# A nanobody against a GNAT-family acetyltransferase

The target was a GNAT-family acetyltransferase from Oscillospiraceae.

Target sequence: MIREITTADREVFLQLLDEFYHSPAVLHPVPRTYFERTFQEVTSGSPYARAYLLECGGAPAGYAQLSFTYSTEAGGRVIWVEELYVRPQYQGRGLGGAFFRFLEETYAGQAARIRLEVEPDNDGARRLYGRVGFEELPYMQMCRDFPAE

Starting nanobody, numbered sequentially along the chain: QVQLVESGGGMVQPGGSLRLSCAASGFIFKIKGMSWVRRAPGKGPEWVSTIRLDNGDTSYADSVKGRFTISRDNAKNTLYLQMNSLKPEDTALYYCTAVTHYSKLAFYPDDLYWGQGTQVTVSS

Modelled complex:
């Protein structure tokens, strides 16, 4: 049901990224070369990023992407759930919940914290994450981009 | 909740035009973005066009740029896709999608809303 992607999954993984990054859920589309960079990163044994395929009945139902950081505040390794996408026809089958249980089981004793992002006024998602065990961290995120090449 | 219903599909000859509509109902004042996605026979979903309702920005897939125009009638809460210079490769089931919140975690039905689709067939 949940397995780490391999080089054999290139076409399905890129298709899932393309579906999600062109949906209205994301802030803006990105060049296809970014999907290809991500595929190379997550299939090369990266210490920074890992990707999973979510399957339902042997069919590709979605994907997840993690990143890894270290936090003195958390006292160890931190897992970021960067992306989690379930295709509409597979939603409502508990795949999201199954992925969070998979993370807890897989990284027990290895990580100190799991983090995710949610818009502050998304009350429904915040309640969902609260039921799964997440609490709010009261920091605002800010960014400054390096120029693209 | 948001409900989306597409219409305006049909059969048309190459070079012809169609206008698709997507009527939105429910908590429509919360919608931040809408897209058209199409699925051709035997193929996976292909993004067509997006409109951001918070700033009005539009974007298009290269395959439709210059031929298709996405727009919205705020008074009717209806999304449109004007399709001109249609080609046989534009034959597909066209879906309307919408979100009320931006998120990189989309795994529940309320994260990304979809309509049922409307069929467009372009043939001689």
């Amino acid at each position: 049901m949940i397995r780490e992607i391999t080089t054999a999954d290139r076409e399905v993984f890129l298709q899932l990224l393309d579906e999600f990054y062109h949906s209205p859920a994301v802030l803006h589309p990105v060049p296809r070369t970014y999907f290809e960079r991500t595929f190379q990163e997550v299939t090369s044994g990266s210490p920074y990023a890992r990707a999973y395929l979510l399957e339902c009945g042997g069919a590709p139902a979605g994907y997840a992407q993690l990143s890894f950081t270290y936090s003195t505040e958390a006292g160890g390794r931190v897992i970021w759930v960067e992306e989690l996408y379930v295709r509409p026809q597979y939603q409502g089958r508990g795949l999201g919940g199954a992925f969070f249980r998979f993370l807890e089981e897989t990284y027990a004793g290895q990580a100190a914290r799991i983090r995710l992002e949610v818009e502050p006024d998304n009350d429904g998602a915040r309640r969902l994450y609260g039921r799964v065990g997440f609490e709010e961290l009261p920091y605002m995120q800010m960014c400054r981009d390096f120029p693209a090449e | 909740q948001v409900q989306l219903v597409e219409s305006g599909g049909g059969m048309v000859q190459p070079g012809g035009s169609l206008r698709l509509s997507c009527a939105a109902s429910g908590f429509i004042f919360k919608i931040k973005g809408m897209s058209w996605v199409r699925r051709a026979p035997g193929k996976g979903p292909e993004w067509v066009s997006t409109i951001r309702l918070d700033n009005g920005d539009t974007s298009y897939a290269d395959s439709v740029k210059g031929r298709f125009t996405i727009s919205r009638d705020n008074a009717k809460n209806t999304l449109y896709l004007q399709m001109n210079s249609l080609k046989p490769e534009d034959t597909a089931l066209y879906y309307c999608t919408a979100v009320t919140h931006y998120s990189k975690l989309a795994f529940y039905p309320d994260d990304l809303y979809w309509g049922q689709g409307t069929q467009v067939t372009v043939s001689s």

All structures and outcomes described here were predicted by computer, and none was tested experimentally.

## CDR3 and CDR2 beside the target's loops

The first variant, P109D in CDR3, gave a predicted loss of binding. Proline had rested against target Q91, which aspartate hardly reached. Elsewhere, binder D111 gained a hydrogen bond to target N122, while binder V99 and K104 lost their packing against target A25 and E83, respectively. Proline's rigidity may have helped shape the loop. The starting sequence remained the working design.

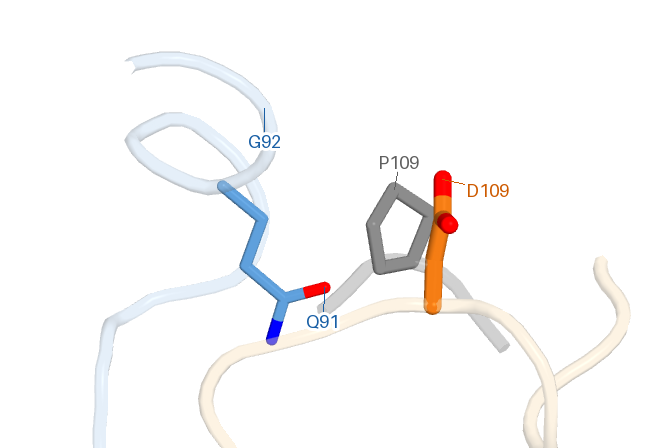
P109D near target Q91 and G92, with the old side chain in gray, the new one in orange and target residues in blue. Throughout, dashed lines are the polar contacts of just the one model drawn; only those that persist from model to model count as bonds in the text.

Y102H, also in CDR3, left predicted affinity about the same. Tyrosine had lain against target V26, L27 and E119. Histidine kept the L27 contact and the backbone hydrogen bond to E119, and added hydrogen bonds to the backbone of target P24 and A25. These perhaps offset the lost packing, and the working design kept tyrosine.

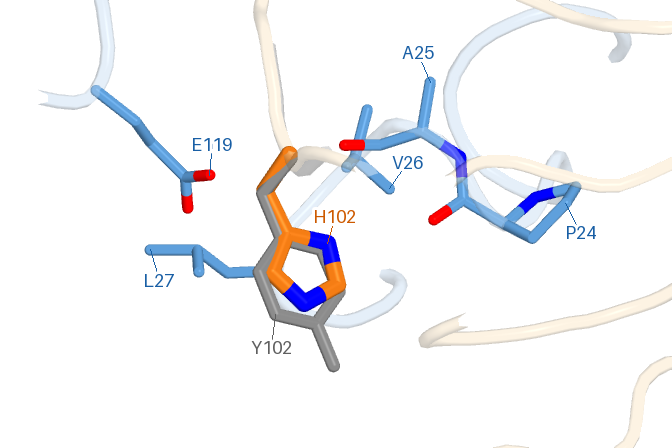
Y102H with target P24, A25, V26, L27 and E119.

With T50S in CDR2, predicted binding was weaker. Threonine had only grazed target H22, and serine, a methyl group smaller, made no consistent contact with the target. So marginal a contact did not readily explain the loss. Threonine stayed.

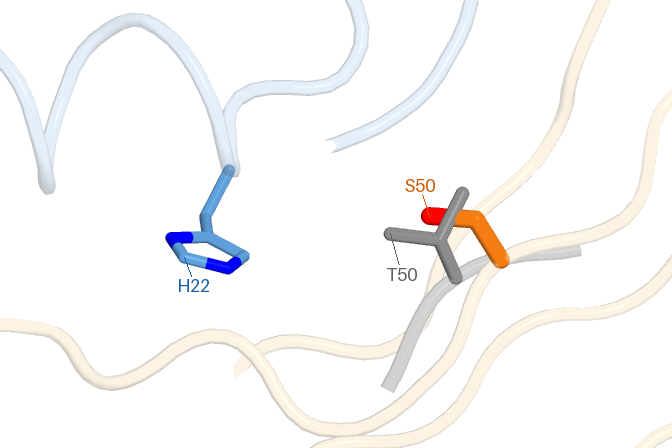
T50S beside target H22.

## CDR3 along the target's strand and acidic loop

A106P in CDR3 was predicted to diminish binding and was discarded. Alanine had touched target F20 and formed backbone-to-backbone hydrogen bonds with L84 and V86 in a target strand. The variant could not be placed reliably on the target. Proline lacks an amide hydrogen and restricts the backbone, so it probably disrupted this pairing.

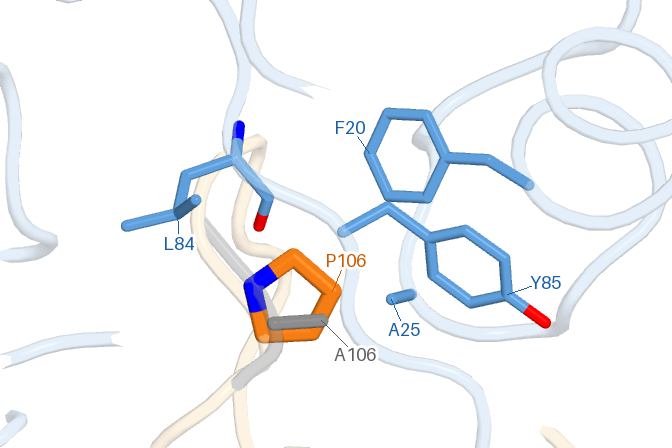
A106P with target F20, A25, L84 and Y85.

H101T in CDR3 caused a large predicted loss. Histidine had lain against D121 and N122 in a target loop, whereas the threonine variant yielded no dependable model of the complex. A short, branched side chain may have been unable to replace the flat, polar ring, which was retained.

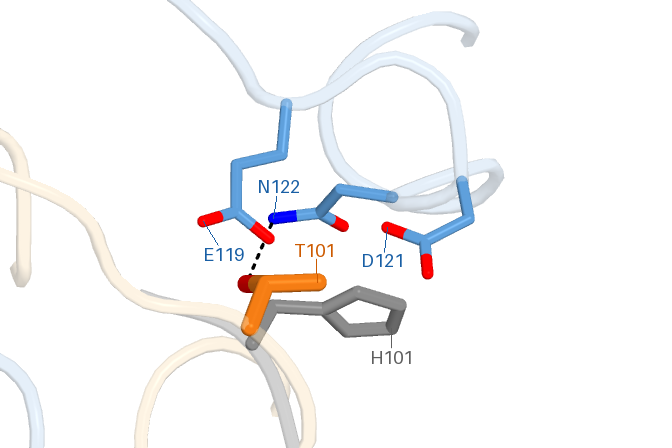
H101T near target E119, D121 and N122.

## Around the target's P24 loop

Predicted affinity decreased sharply with G33M in CDR1. Glycine had just brushed target P24, and with methionine the binding arrangement became uncertain. There was plausibly too little room for a long side chain, although a backbone need for glycine was also possible. The mutation was dropped.

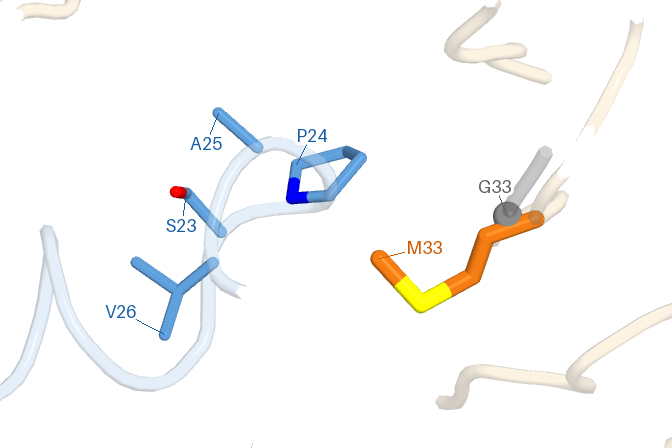
G33M beside target S23, P24, A25 and V26.

L112N in CDR3 made no appreciable difference to predicted binding and was not adopted. Leucine had contacted target S23 and P24, while asparagine found no lasting partner. Binder P109 also lost target Q91, but binder Y108 gained packing against target A125, and binder D111 a hydrogen bond to target N122. These shifts may have balanced out.

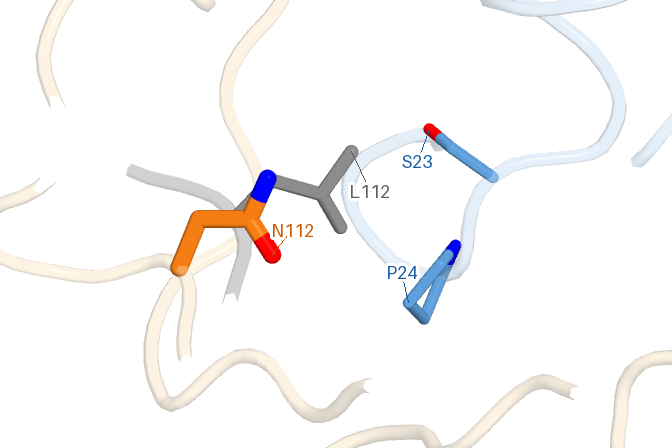
L112N with target S23 and P24.

Y102I in CDR3 weakened predicted binding and was set aside. Tyrosine had spanned target V26, L27 and E119, but the isoleucine variant had no well-defined placement. Since histidine had been tolerated, the site may have preferred a side chain with a polar group, or one unbranched next to the backbone.

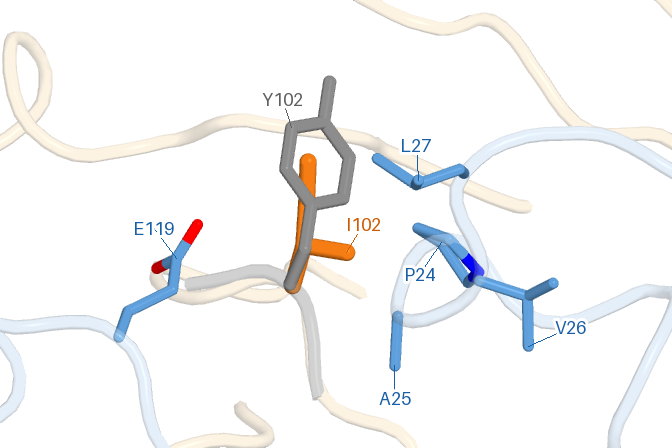
Y102I among target P24, A25, V26, L27 and E119.

## The hydrophobic pocket and the start of CDR3

F107L in CDR3 produced a predicted loss, so phenylalanine stayed. Its ring had occupied a pocket between target strand residues L84 and V86 and target helix residues G96, F100, L128 and Y129. The leucine complex was too uncertain to interpret. Although also hydrophobic, leucine was probably too small or differently shaped to fill that space.

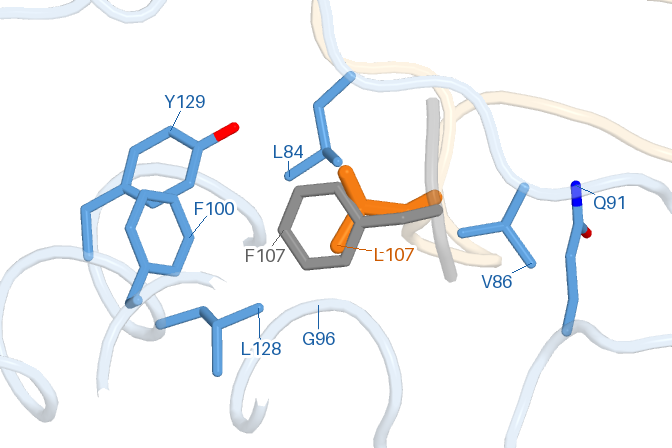
F107L amid target L84, V86, G96, F100, L128 and Y129.

With H101R, predicted binding was far weaker. Histidine's fit against target D121 and N122 gave way to a complex that could not be modelled with confidence. Arginine might have seemed suited to the acidic target residues E119 and D121, but this result and that for threonine suggested that the ring's shape mattered more than positive charge. Histidine again remained.

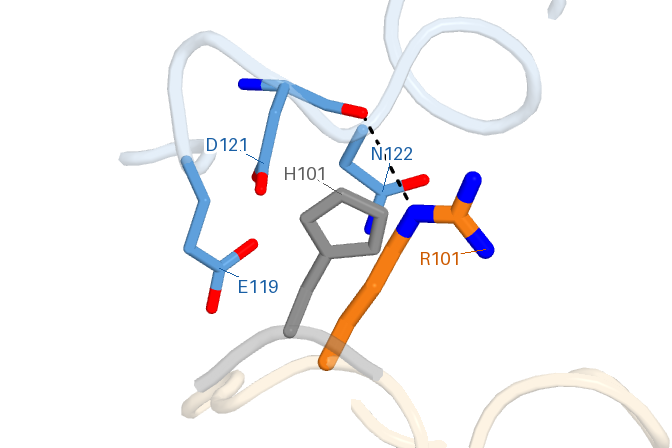
H101R beside target E119, D121 and N122.

V99E, near the start of CDR3, decreased predicted affinity and was rejected. Valine had sat against target P24 and A25, and no reliable arrangement emerged for glutamate. These nonpolar side chains would presumably offer a carboxylate little in return for the water it shed.

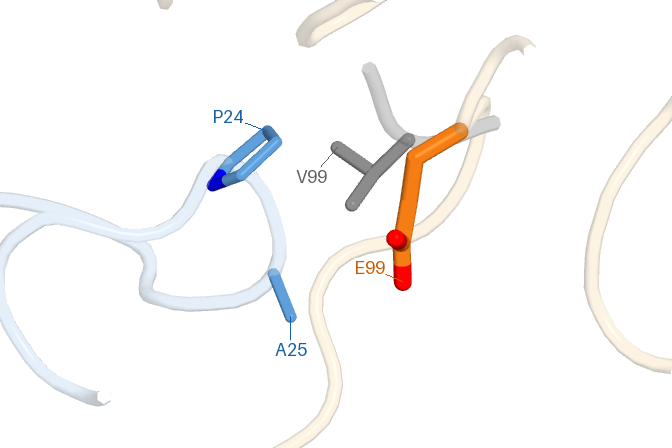
V99E next to target P24 and A25.

## CDR3 against target F20 and the adjoining loop

A106L brought a predicted gain and entered the working design. Like alanine, leucine touched target F20 and paired through its backbone with target L84 and V86, but it also reached target A25 and Y85. The added hydrophobic contact apparently outweighed the loss of packing between binder K104 and target E83.

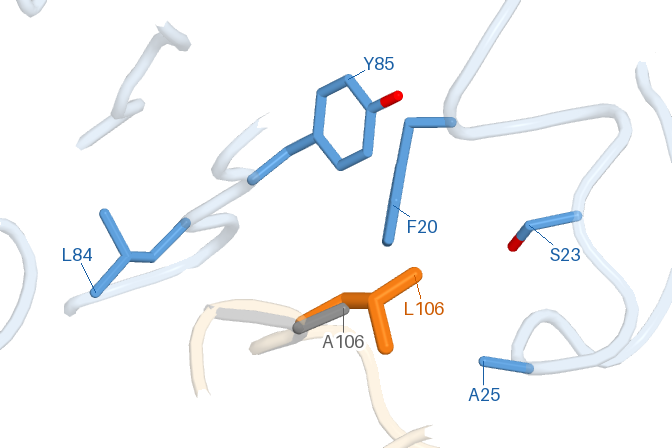
A106L with target F20, S23, A25, L84 and Y85.

On this new background, Y102R left predicted binding essentially unchanged and was not carried forward. Arginine kept the contact with target L27 and the backbone hydrogen bond to target E119, and traded packing against target V26 for a hydrogen bond to that residue's backbone. As with histidine, a polar interaction seemed able to replace some of tyrosine's packing.

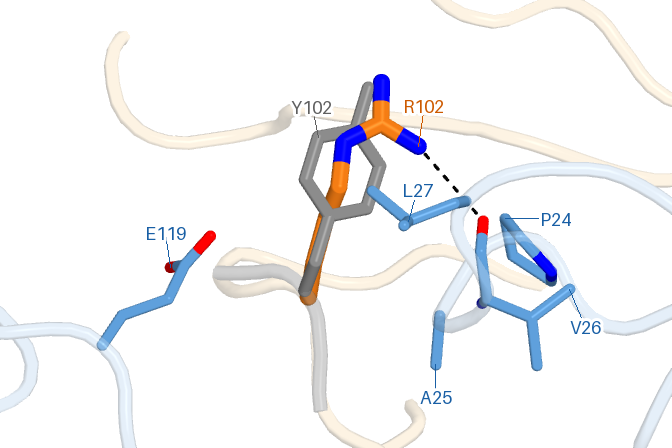
Y102R near target P24, A25, V26, L27 and E119.

V99A was predicted to boost binding and joined A106L in the working design. Alanine touched target P24 and A25 just as valine had, while binder L106 lost its contact with target Y85. The contacts alone did not account for the gain, though a smaller nonpolar side chain may have eased crowding.

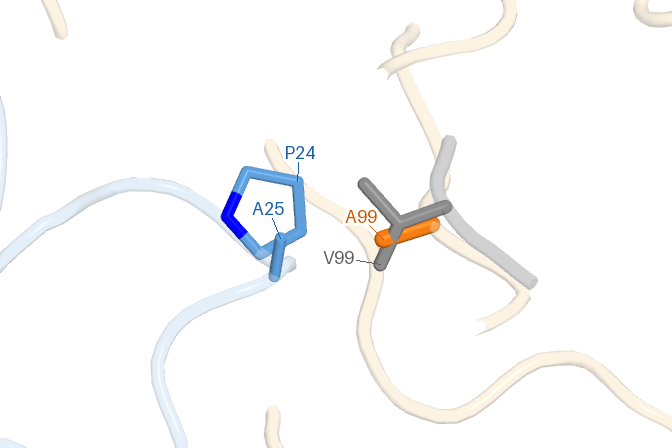
V99A beside target P24 and A25.

Predicted affinity decreased with L106Y, and leucine was kept. Tyrosine preserved the backbone pairing with target L84 and V86 and the contact with target F20, but it met target S23 and Y85 in place of A25. Leucine's advantage over both alanine and tyrosine suggested a space best suited to a medium-sized aliphatic group.

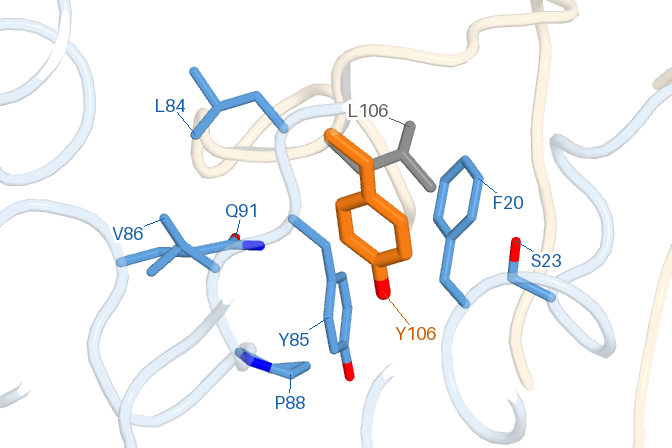
L106Y among target F20, S23, L84, Y85 and V86.

## CDR3 against the target's L128 helix

Y108R in CDR3 strengthened predicted binding and was added to the working design. Tyrosine had leaned on target L128, whereas arginine lay against both A125 and L128. Its long, flexible chain may have followed the helix better, and no salt bridge appeared for it.

Contacts also shifted elsewhere, so the gain may not have been purely local. Binder P45 gained a backbone hydrogen bond to target Q15 and packing against target E19, and binder L112 met target S23. Binder T50 lost a hydrogen bond to the backbone of target H22, and binder P109 lost contact with target G92.

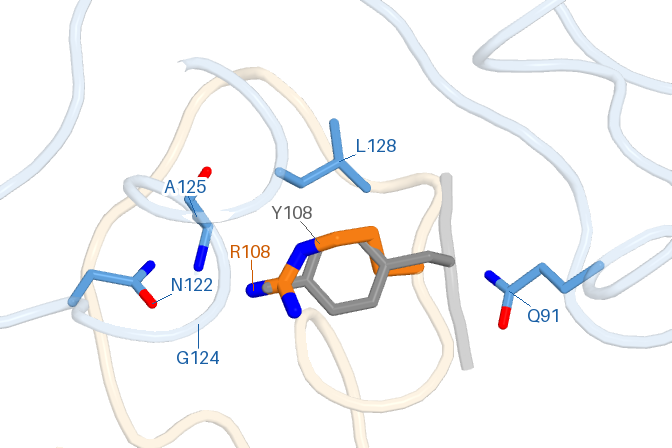
Y108R with target N122, G124, A125 and L128.

## The interface as a whole

The best design carried V99A/A106L/Y108R, all in CDR3. Its predicted binding was far stronger than that of the starting nanobody, and its interface was modelled with confidence.

Final sequence: QVQLVESGGGMVQPGGSLRLSCAASGFIFKIKGMSWVRRAPGKGPEWVSTIRLDNGDTSYADSVKGRFTISRDNAKNTLYLQMNSLKPEDTALYYCTAATHYSKLLFRPDDLYWGQGTQVTVSS

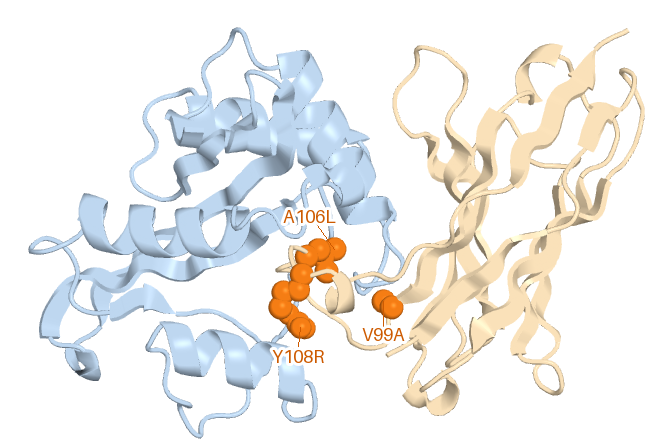
The final complex, with the target in pale blue, the binder in pale orange and the side chains of V99A/A106L/Y108R as orange spheres.

The predictions favored a CDR3 whose backbone at positions 104 and 106 paired with target L84 and V86, with binder L105 and F107 set against hydrophobic surfaces. Binder K104 formed salt bridges with target E82 and E117, and binder K32 with target E119, although neither lysine nor L105 was varied.

Among the binder side chains tried, the predictions favored histidine at 101, phenylalanine at 107, leucine at 106 and arginine at 108, along with the original T50 and P109. Facing target P24, they preferred small residues at binder positions 33 and 99, namely glycine and alanine. Position 102 accepted tyrosine, histidine or arginine, all capable of hydrogen bonding, and 112 tolerated asparagine.

The predictions weighed most heavily against replacing H101 or adding bulk at 33. They also disfavored acidic residues at 99 and 109, proline or tyrosine at 106, isoleucine at 102 and leucine at 107.